Engineer: The target is FlhE from Enterobacterales: MSKPYLAGLLLISPWALAASGSWSSESFGGTMTRGQQSVKSKPLQSPSPLPPGARATTVHWKIKTDGLTPSGLRIRLCNAARCVRLAGWAGEMPLPAGIAPEGPFRFEYHASEAGTLRSPVTILSNQLTVSYHSSH

The starting nanobody is: QVQLVESGGGLVQAGGSLRLSCAASGFTSSINLMYWYRQAPGKEREWVAAINLGDGDTEYADSVKGRFTISRDNAKNTVYLQMNSLKPEDTAVYYCYVLVDRDYWGQGTQVTVSA

Computed backbone of the complex, before any changes:
């Protein structure tokens, strides 16, 4: 990154530059054929290392499906340490503090109805965009 | 313009093999996932197989698992569906599909499996 300018103060220092960025990834989600059974997506992670000290700010997701939405659909976004609940097939939300922004993440899908679903749901893709802020 | 062009369909006896091709052109954005679908007469279109073009990961519908293999040739910008141990139930029009900013479908290629 080229620096457009430095302000003319004794306090001018590139050490205080803040940066924002994002990464996006897309994977297969799986096929839901039975209720009360979790289906995990393939992992999603940053394609490149993130700047040191990067902290997650928000996540955006877009899930493309084929089939009817099952009763009691629950969607979570998980890393190794914790999960957050997502509302619906697409959206945006803040990530709780302390969630590592680079991944790997997985989507987890669950339907509360019992037995074989009336209509199987294929998760054609789950797109994830993670925004982050880095103080460098 | 985005174009998806399928080829390789035809008539084959049960137990035989066919290889379908899907050539993609005209995309301004990267294609991440490519899919094969099929539609038999009087039935709804159903998903068959998918490939992640970045890492080569694949997924299959249960009805074709172990018989069909999806692959990519990066040099030819082409995705393939190798169909082995074909059954009459595999008779359908096979479509290539991508999801980028919106849905893009190919024109389809007919596969007919005779008993």
């Amino acid at each position: 990154m080229s620096k457009p300018y430095l302000a003319g103060l004794l306090l001018i220092s590139p050490w205080a530059l803040a940066a924002s960025g994002s990464w996006s990834s897309e994977s297969f989600g799986g096929t839901m054929t039975r209720g009360q059974q979790s289906v995990k997506s393939k992992p999603l992670q940053s394609p490149s290392p993130l700047p040191p000290g990067a902290r997650a700010t928000t996540v955006h997701w877009k899930i493309k499906t084929d089939g009817l939405t099952p009763s009691g659909l629950r969607i979570r976004l998980c890393n190794a340490a914790r999960c957050v609940r997502l509302a619906g097939w697409a959206g945006e939300m803040p990530l709780p503090a302390g969630i590592a922004p680079e991944g790997p993440f997985r989507f987890e899908y669950h339907a509360s109805e019992a037995g074989t679903l009336r209509s199987p749901v294929t998760i054609l893709s789950n797109q994830l965009t993670v925004s982050y802020h880095s103080s460098h | 313009q985005v174009q998806l062009v399928e080829s390789g369909g035809g008539l084959v006896q049960a137990g035989g093999s066919l290889r379908l091709s899907c050539a993609a052109s005209g995309f301004t954005s990267s294609i991440n996932l490519m899919y094969w679908y099929r539609q038999a007469p009087g039935k709804e279109r159903e998903w068959v197989a998918a490939i992640n073009l970045g890492d080569g990961d694949t997924e299959y519908a249960d009805s074709v698992k172990g018989r069909f293999t999806i692959s990519r040739d990066n040099a030819k910008n082409t995705v393939y569906l190798q169909m082995n141990s074909l059954k009459p139930e595999d008779t359908a029009v096979y479509y290539c599909y991508v999801l980028v900013d919106r849905d893009y479908w190919g024109q389809g290629t007919q596969v007919t499996v005779s008993a």

Analyst: Every structure and every effect described here comes from computational prediction rather than measurement.

Engineer: Numbering sequentially along each chain, the first trial is Y to N at position 35, in the binder's CDR1. The tyrosine rests against target F28 and L124 and hydrogen-bonds to the L124 backbone. What happens?

Analyst: The replacement is predicted to be damaging, and no reliable binding arrangement emerges. Asparagine is probably too short to reach that backbone, and it has no ring to cover the hydrophobic side chains. Y35 stays.

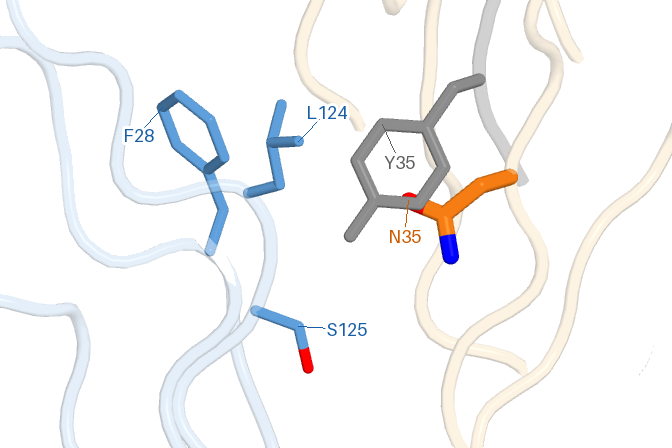
Y to N at position 35, with the old side chain gray, the new one orange, and target F28, L124 and S125 blue. These views use one predicted model apiece and draw its polar contacts as dashes; some don't hold up in repeat predictions, and the text doesn't count them.

Engineer: What about L to Y at position 99, in CDR3, where the leucine lies against target K64?

Analyst: The calculation strongly favors it, and this variant becomes the parent sequence, the one later replacements build on. Y99 also lies against K64, so the contacts alone don't explain the gain. An aromatic ring may offer a better surface for the lysine's long chain and positive tip.

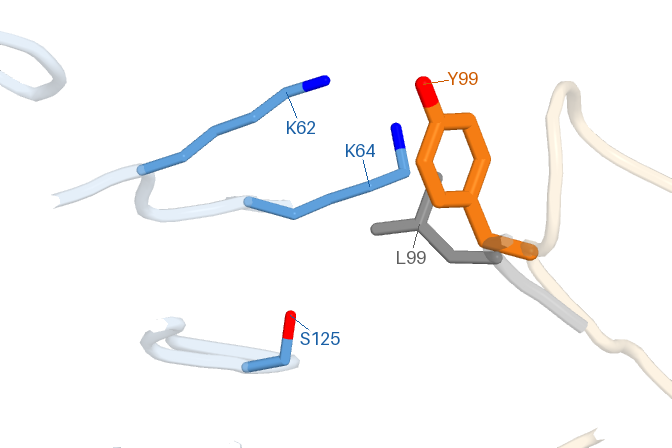
L to Y at position 99, with target K62, K64 and S125.

Engineer: Next is N to K at position 32, in CDR1. The asparagine hydrogen-bonds to target E26.

Analyst: That comes out far behind in the prediction, with no dependable placement on the target. Lysine should complement glutamate in charge, so the difficulty may lie in fitting a longer side chain among its neighbors in this particular parent sequence.

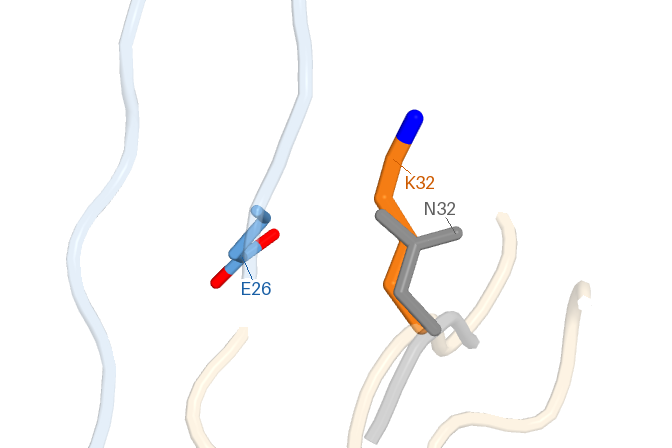
N to K at position 32, beside target E26.

Engineer: Next door, binder L33 touches target E26 and S125. How does L to S at position 33 fare?

Analyst: It is heavily disfavored by the calculation, and the binding geometry becomes uncertain. Serine is small and polar, so it probably leaves bare the surface that leucine covers.

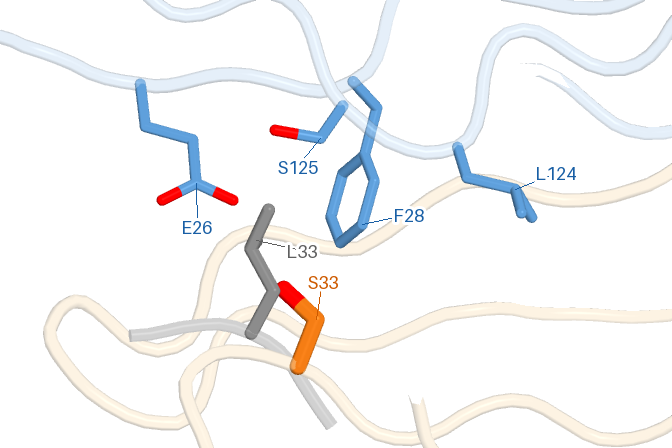
L to S at position 33, with target E26, F28, L124 and S125.

Engineer: And N to S at position 32, replacing the asparagine that hydrogen-bonds to target E26?

Analyst: This is predicted to be tolerated, with no real change, so N32 is retained. S32 also bonds to E26, and binder Y35 picks up a contact with target F28. The hydroxyl can apparently do the amide's job.

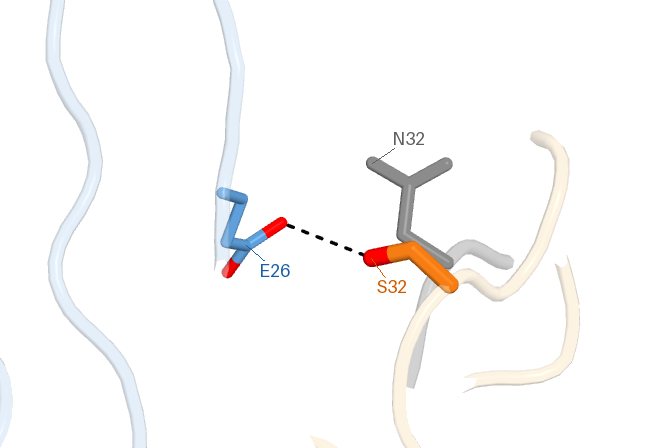
N to S at position 32, beside target E26.

Engineer: In CDR2, the binder's A50 sits against target F28. What does A to R at position 50 do?

Analyst: The prediction puts it far behind the parent sequence and gives no trustworthy complex. The space beside the F28 ring is probably tight, and a poor home for a long, charged side chain.

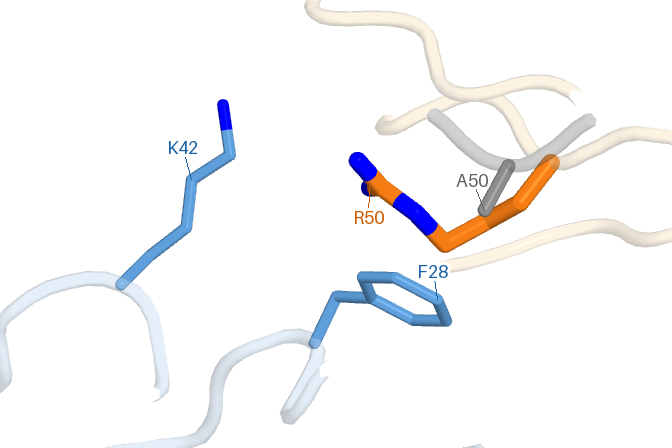
A to R at position 50, with target F28 and K42.

Engineer: The next trial is N to F at position 52, also in CDR2. In the parent sequence, this asparagine only grazes target E26.

Analyst: It is predicted to be very damaging, leaving the binder without a clear position on the target. A light contact need not mean spare room. The ring may crowd the interface, or the loop may depend on the polar amide.

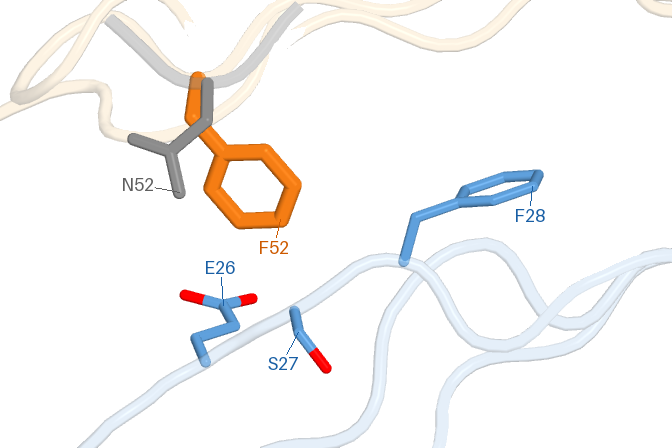
N to F at position 52, with target E26, S27 and F28.

Engineer: What about Y to K at position 35? The tyrosine currently leans on target L124 and hydrogen-bonds to its backbone.

Analyst: The calculation strongly disfavors it, and the new contacts can't be read reliably. Lysine has reach, but it would bring a charge to a hydrophobic patch. Since asparagine also loses here, the site seems to prefer tyrosine's combination of ring and hydroxyl.

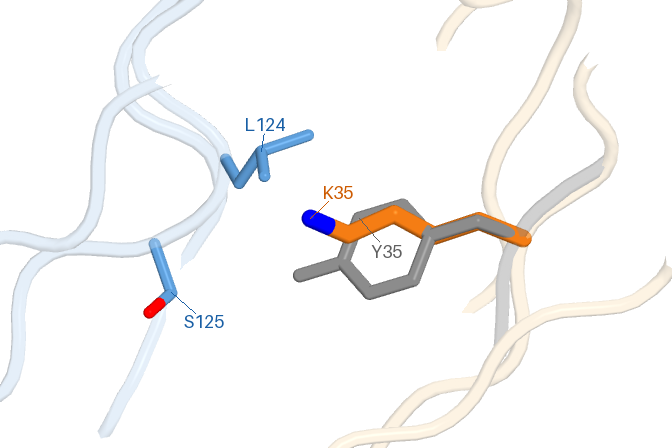
Y to K at position 35, overlaid on the parent sequence's pose, with target L124 and S125.

Engineer: Then comes T to I at position 58, a CDR2 residue that just brushes target K42.

Analyst: This variant falls far behind in the prediction, with no convincing bound arrangement. So faint a contact doesn't explain the loss. One possibility is that threonine helps position the binder's D57 and E59, which both form salt bridges with K42 in the starting design.

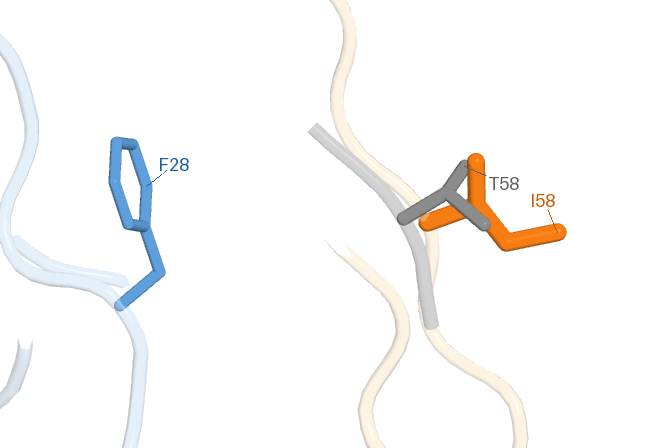
T to I at position 58, shown with target F28.

Engineer: Binder I51, in CDR2, makes no consistent contact with the target. What follows from I to E at position 51?

Analyst: It is disfavored by the calculation. E51 has no regular target partner either, so the cause is probably indirect. This position usually faces into a nanobody's core, where a charge could unsettle the loop.

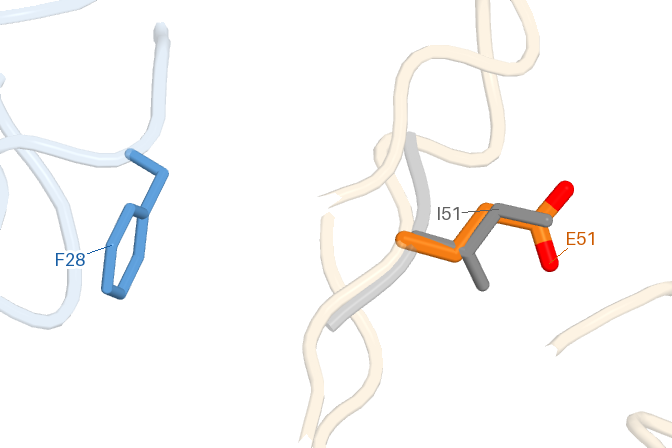
I to E at position 51, shown with target F28.

Engineer: How about L to H at position 33, where the leucine meets target E26 and S125?

Analyst: It comes out behind in the prediction, so L33 stays. H33 hydrogen-bonds to target E26 and touches both E26 and S27, while binder N32 also settles against E26. However, the S125 contact is gone. The new bond may not repay that loss and the cost of taking a polar ring out of water.

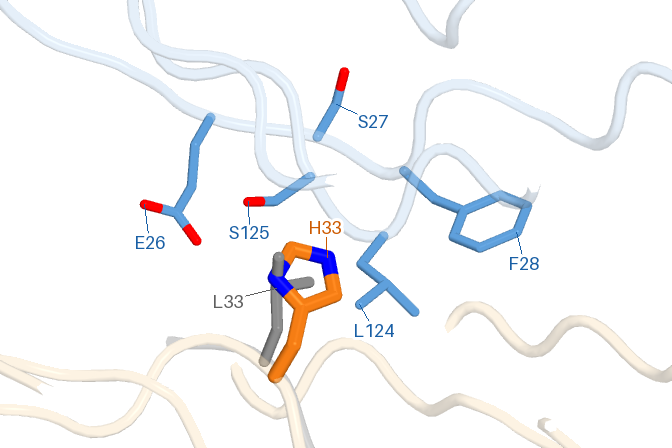
L to H at position 33, with target E26, S27, F28, L124 and S125.

Engineer: Next is A to G at position 50, removing the methyl group that meets target F28.

Analyst: This is predicted to be advantageous, and G50 joins Y99 in the parent sequence. Glycine itself hardly reaches F28, but binder Y35 now contacts that ring, and the framework's W47 gains a contact with target L124. Removing the methyl probably lets these larger neighbors sit closer, which fits the result for arginine.

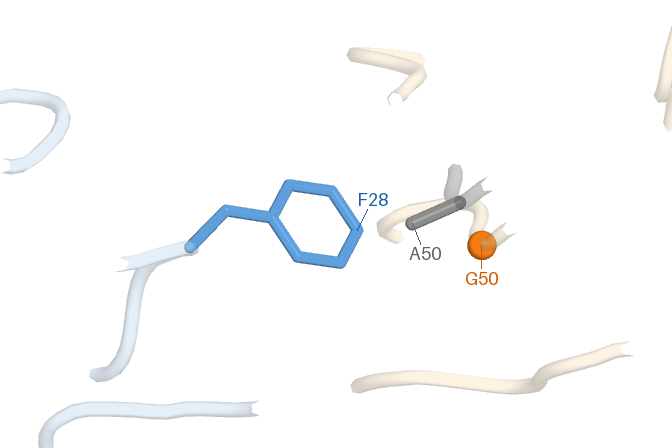
A to G at position 50, beside target F28.

Engineer: In CDR3, binder D103 forms a salt bridge with target K64. What is the effect of D to Q at position 103?

Analyst: The predicted damage is large, and the complex is no longer well defined. Glutamine can form hydrogen bonds, but it is neutral and longer than aspartate. Losing the charge pair with K64 is the likely cause.

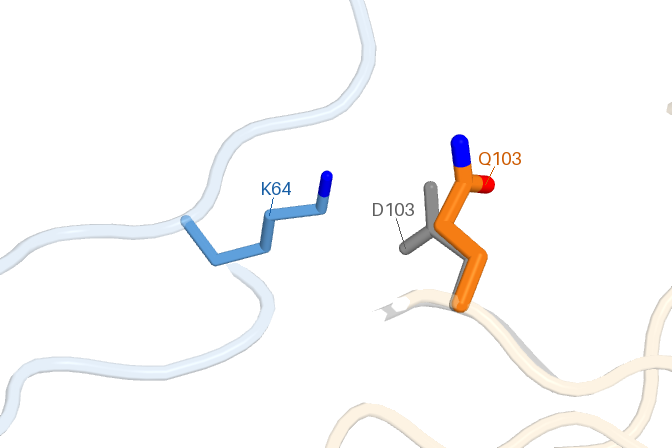
D to Q at position 103, overlaid on the parent sequence's pose, with target K64.

Engineer: What about L to F at position 33? With G50 in place, the leucine touches target E26, F28 and S125.

Analyst: Phenylalanine comes out ahead in the prediction and is carried into the parent sequence. It keeps those partners and adds target S27. Elsewhere, binder D57 gains a contact with target F28, while binder Y35 loses its own. Given the serine and histidine results, a broad, nonpolar side chain seems to cover this stretch of the target best.

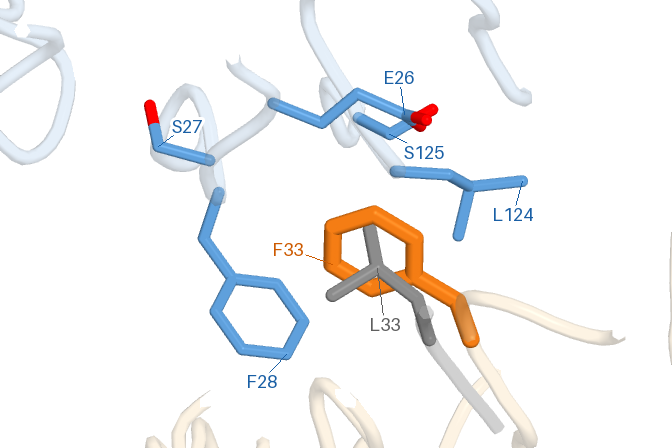
L to F at position 33, with target E26, S27, F28, L124 and S125.

Engineer: Now G to D at position 50, where the glycine makes only glancing contact with target F28.

Analyst: It is strongly disfavored by the calculation, which settles on no clear way of binding. Aspartate probably pushes both bulk and an unpaired charge against the hydrophobic ring. Charges of either sign have now fared badly here.

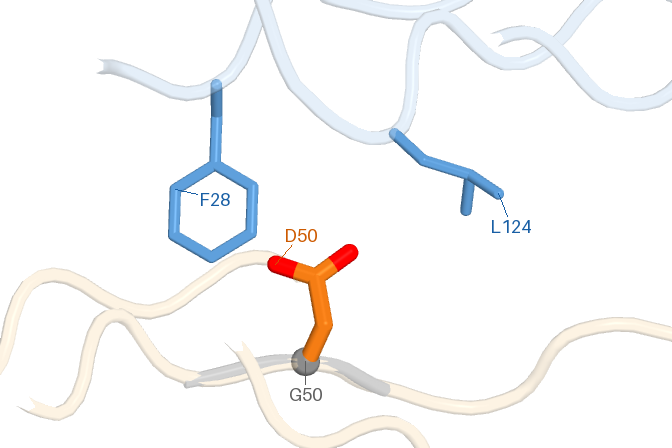
G to D at position 50, overlaid on the parent sequence's pose, with target F28 and L124.

Engineer: And N to K at position 32, on the parent sequence that now carries F33 and G50? The asparagine both touches target E26 and hydrogen-bonds to it.

Analyst: Here it is predicted to be tolerated, about level with the parent sequence, so N32 remains. K32 forms a salt bridge with E26, apparently an even trade. The same replacement was very damaging earlier, which suggests that F33, G50 or both help the interface accommodate it. No trial separates their roles.

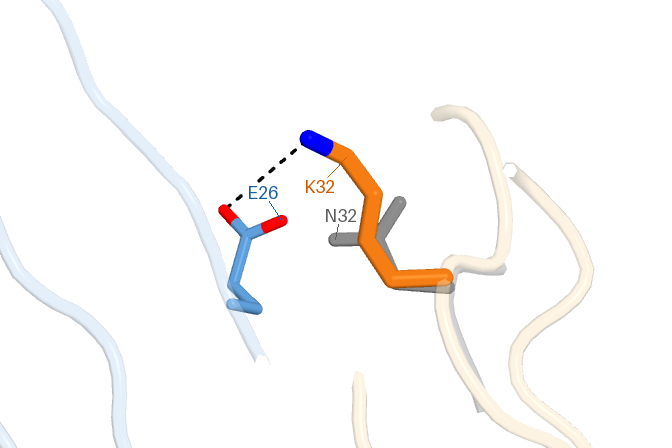
N to K at position 32, shown with target E26.

Engineer: Which design is best overall?

Analyst: The one combining L to Y at position 99, A to G at position 50 and L to F at position 33. It comes out far ahead of the start, with a confidently predicted interface.

Its sequence is: QVQLVESGGGLVQAGGSLRLSCAASGFTSSINFMYWYRQAPGKEREWVAGINLGDGDTEYADSVKGRFTISRDNAKNTVYLQMNSLKPEDTAVYYCYVYVDRDYWGQGTQVTVSA

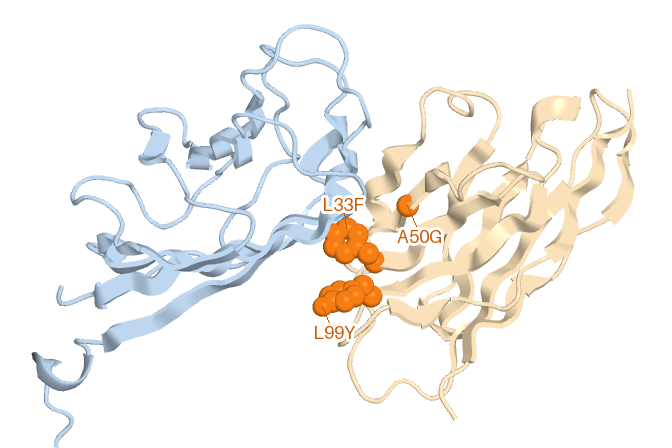
The whole final complex, with the target pale blue, the binder pale orange, and side chains that differ from the start as orange spheres.

Engineer: So what does this target want from a binder?

Analyst: The predictions favor aromatic side chains over the target's strands and the adjoining loop residue F28. Binder F33 covers target E26, S27, F28 and S125, binder Y35 contacts target L124 and bonds to its backbone, and binder W47 rests on target T122 and L124. Position 50 does best as glycine, which seems to leave them room.

Around that patch, the favored design gives the target's charged residues suitable partners. Target K64 meets the ring of Y99 and the acid of D103, while target K42 pairs with the acidic D57 and E59. Binder Y37 hydrogen-bonds to target D66, and binder N32 and N52 bond to target E26, the latter through its backbone. A small polar residue is the dependable choice at position 32. The roles of Y37, W47, D57 and E59 rest on modelled contacts alone, since none is replaced.

The predictions argue against charge or bulk at binder position 50, small or polar residues at 33, phenylalanine at 52, and giving up Y35 or the negative charge at 103. They also favor keeping I51 and T58, even though these have little or no contact with the target.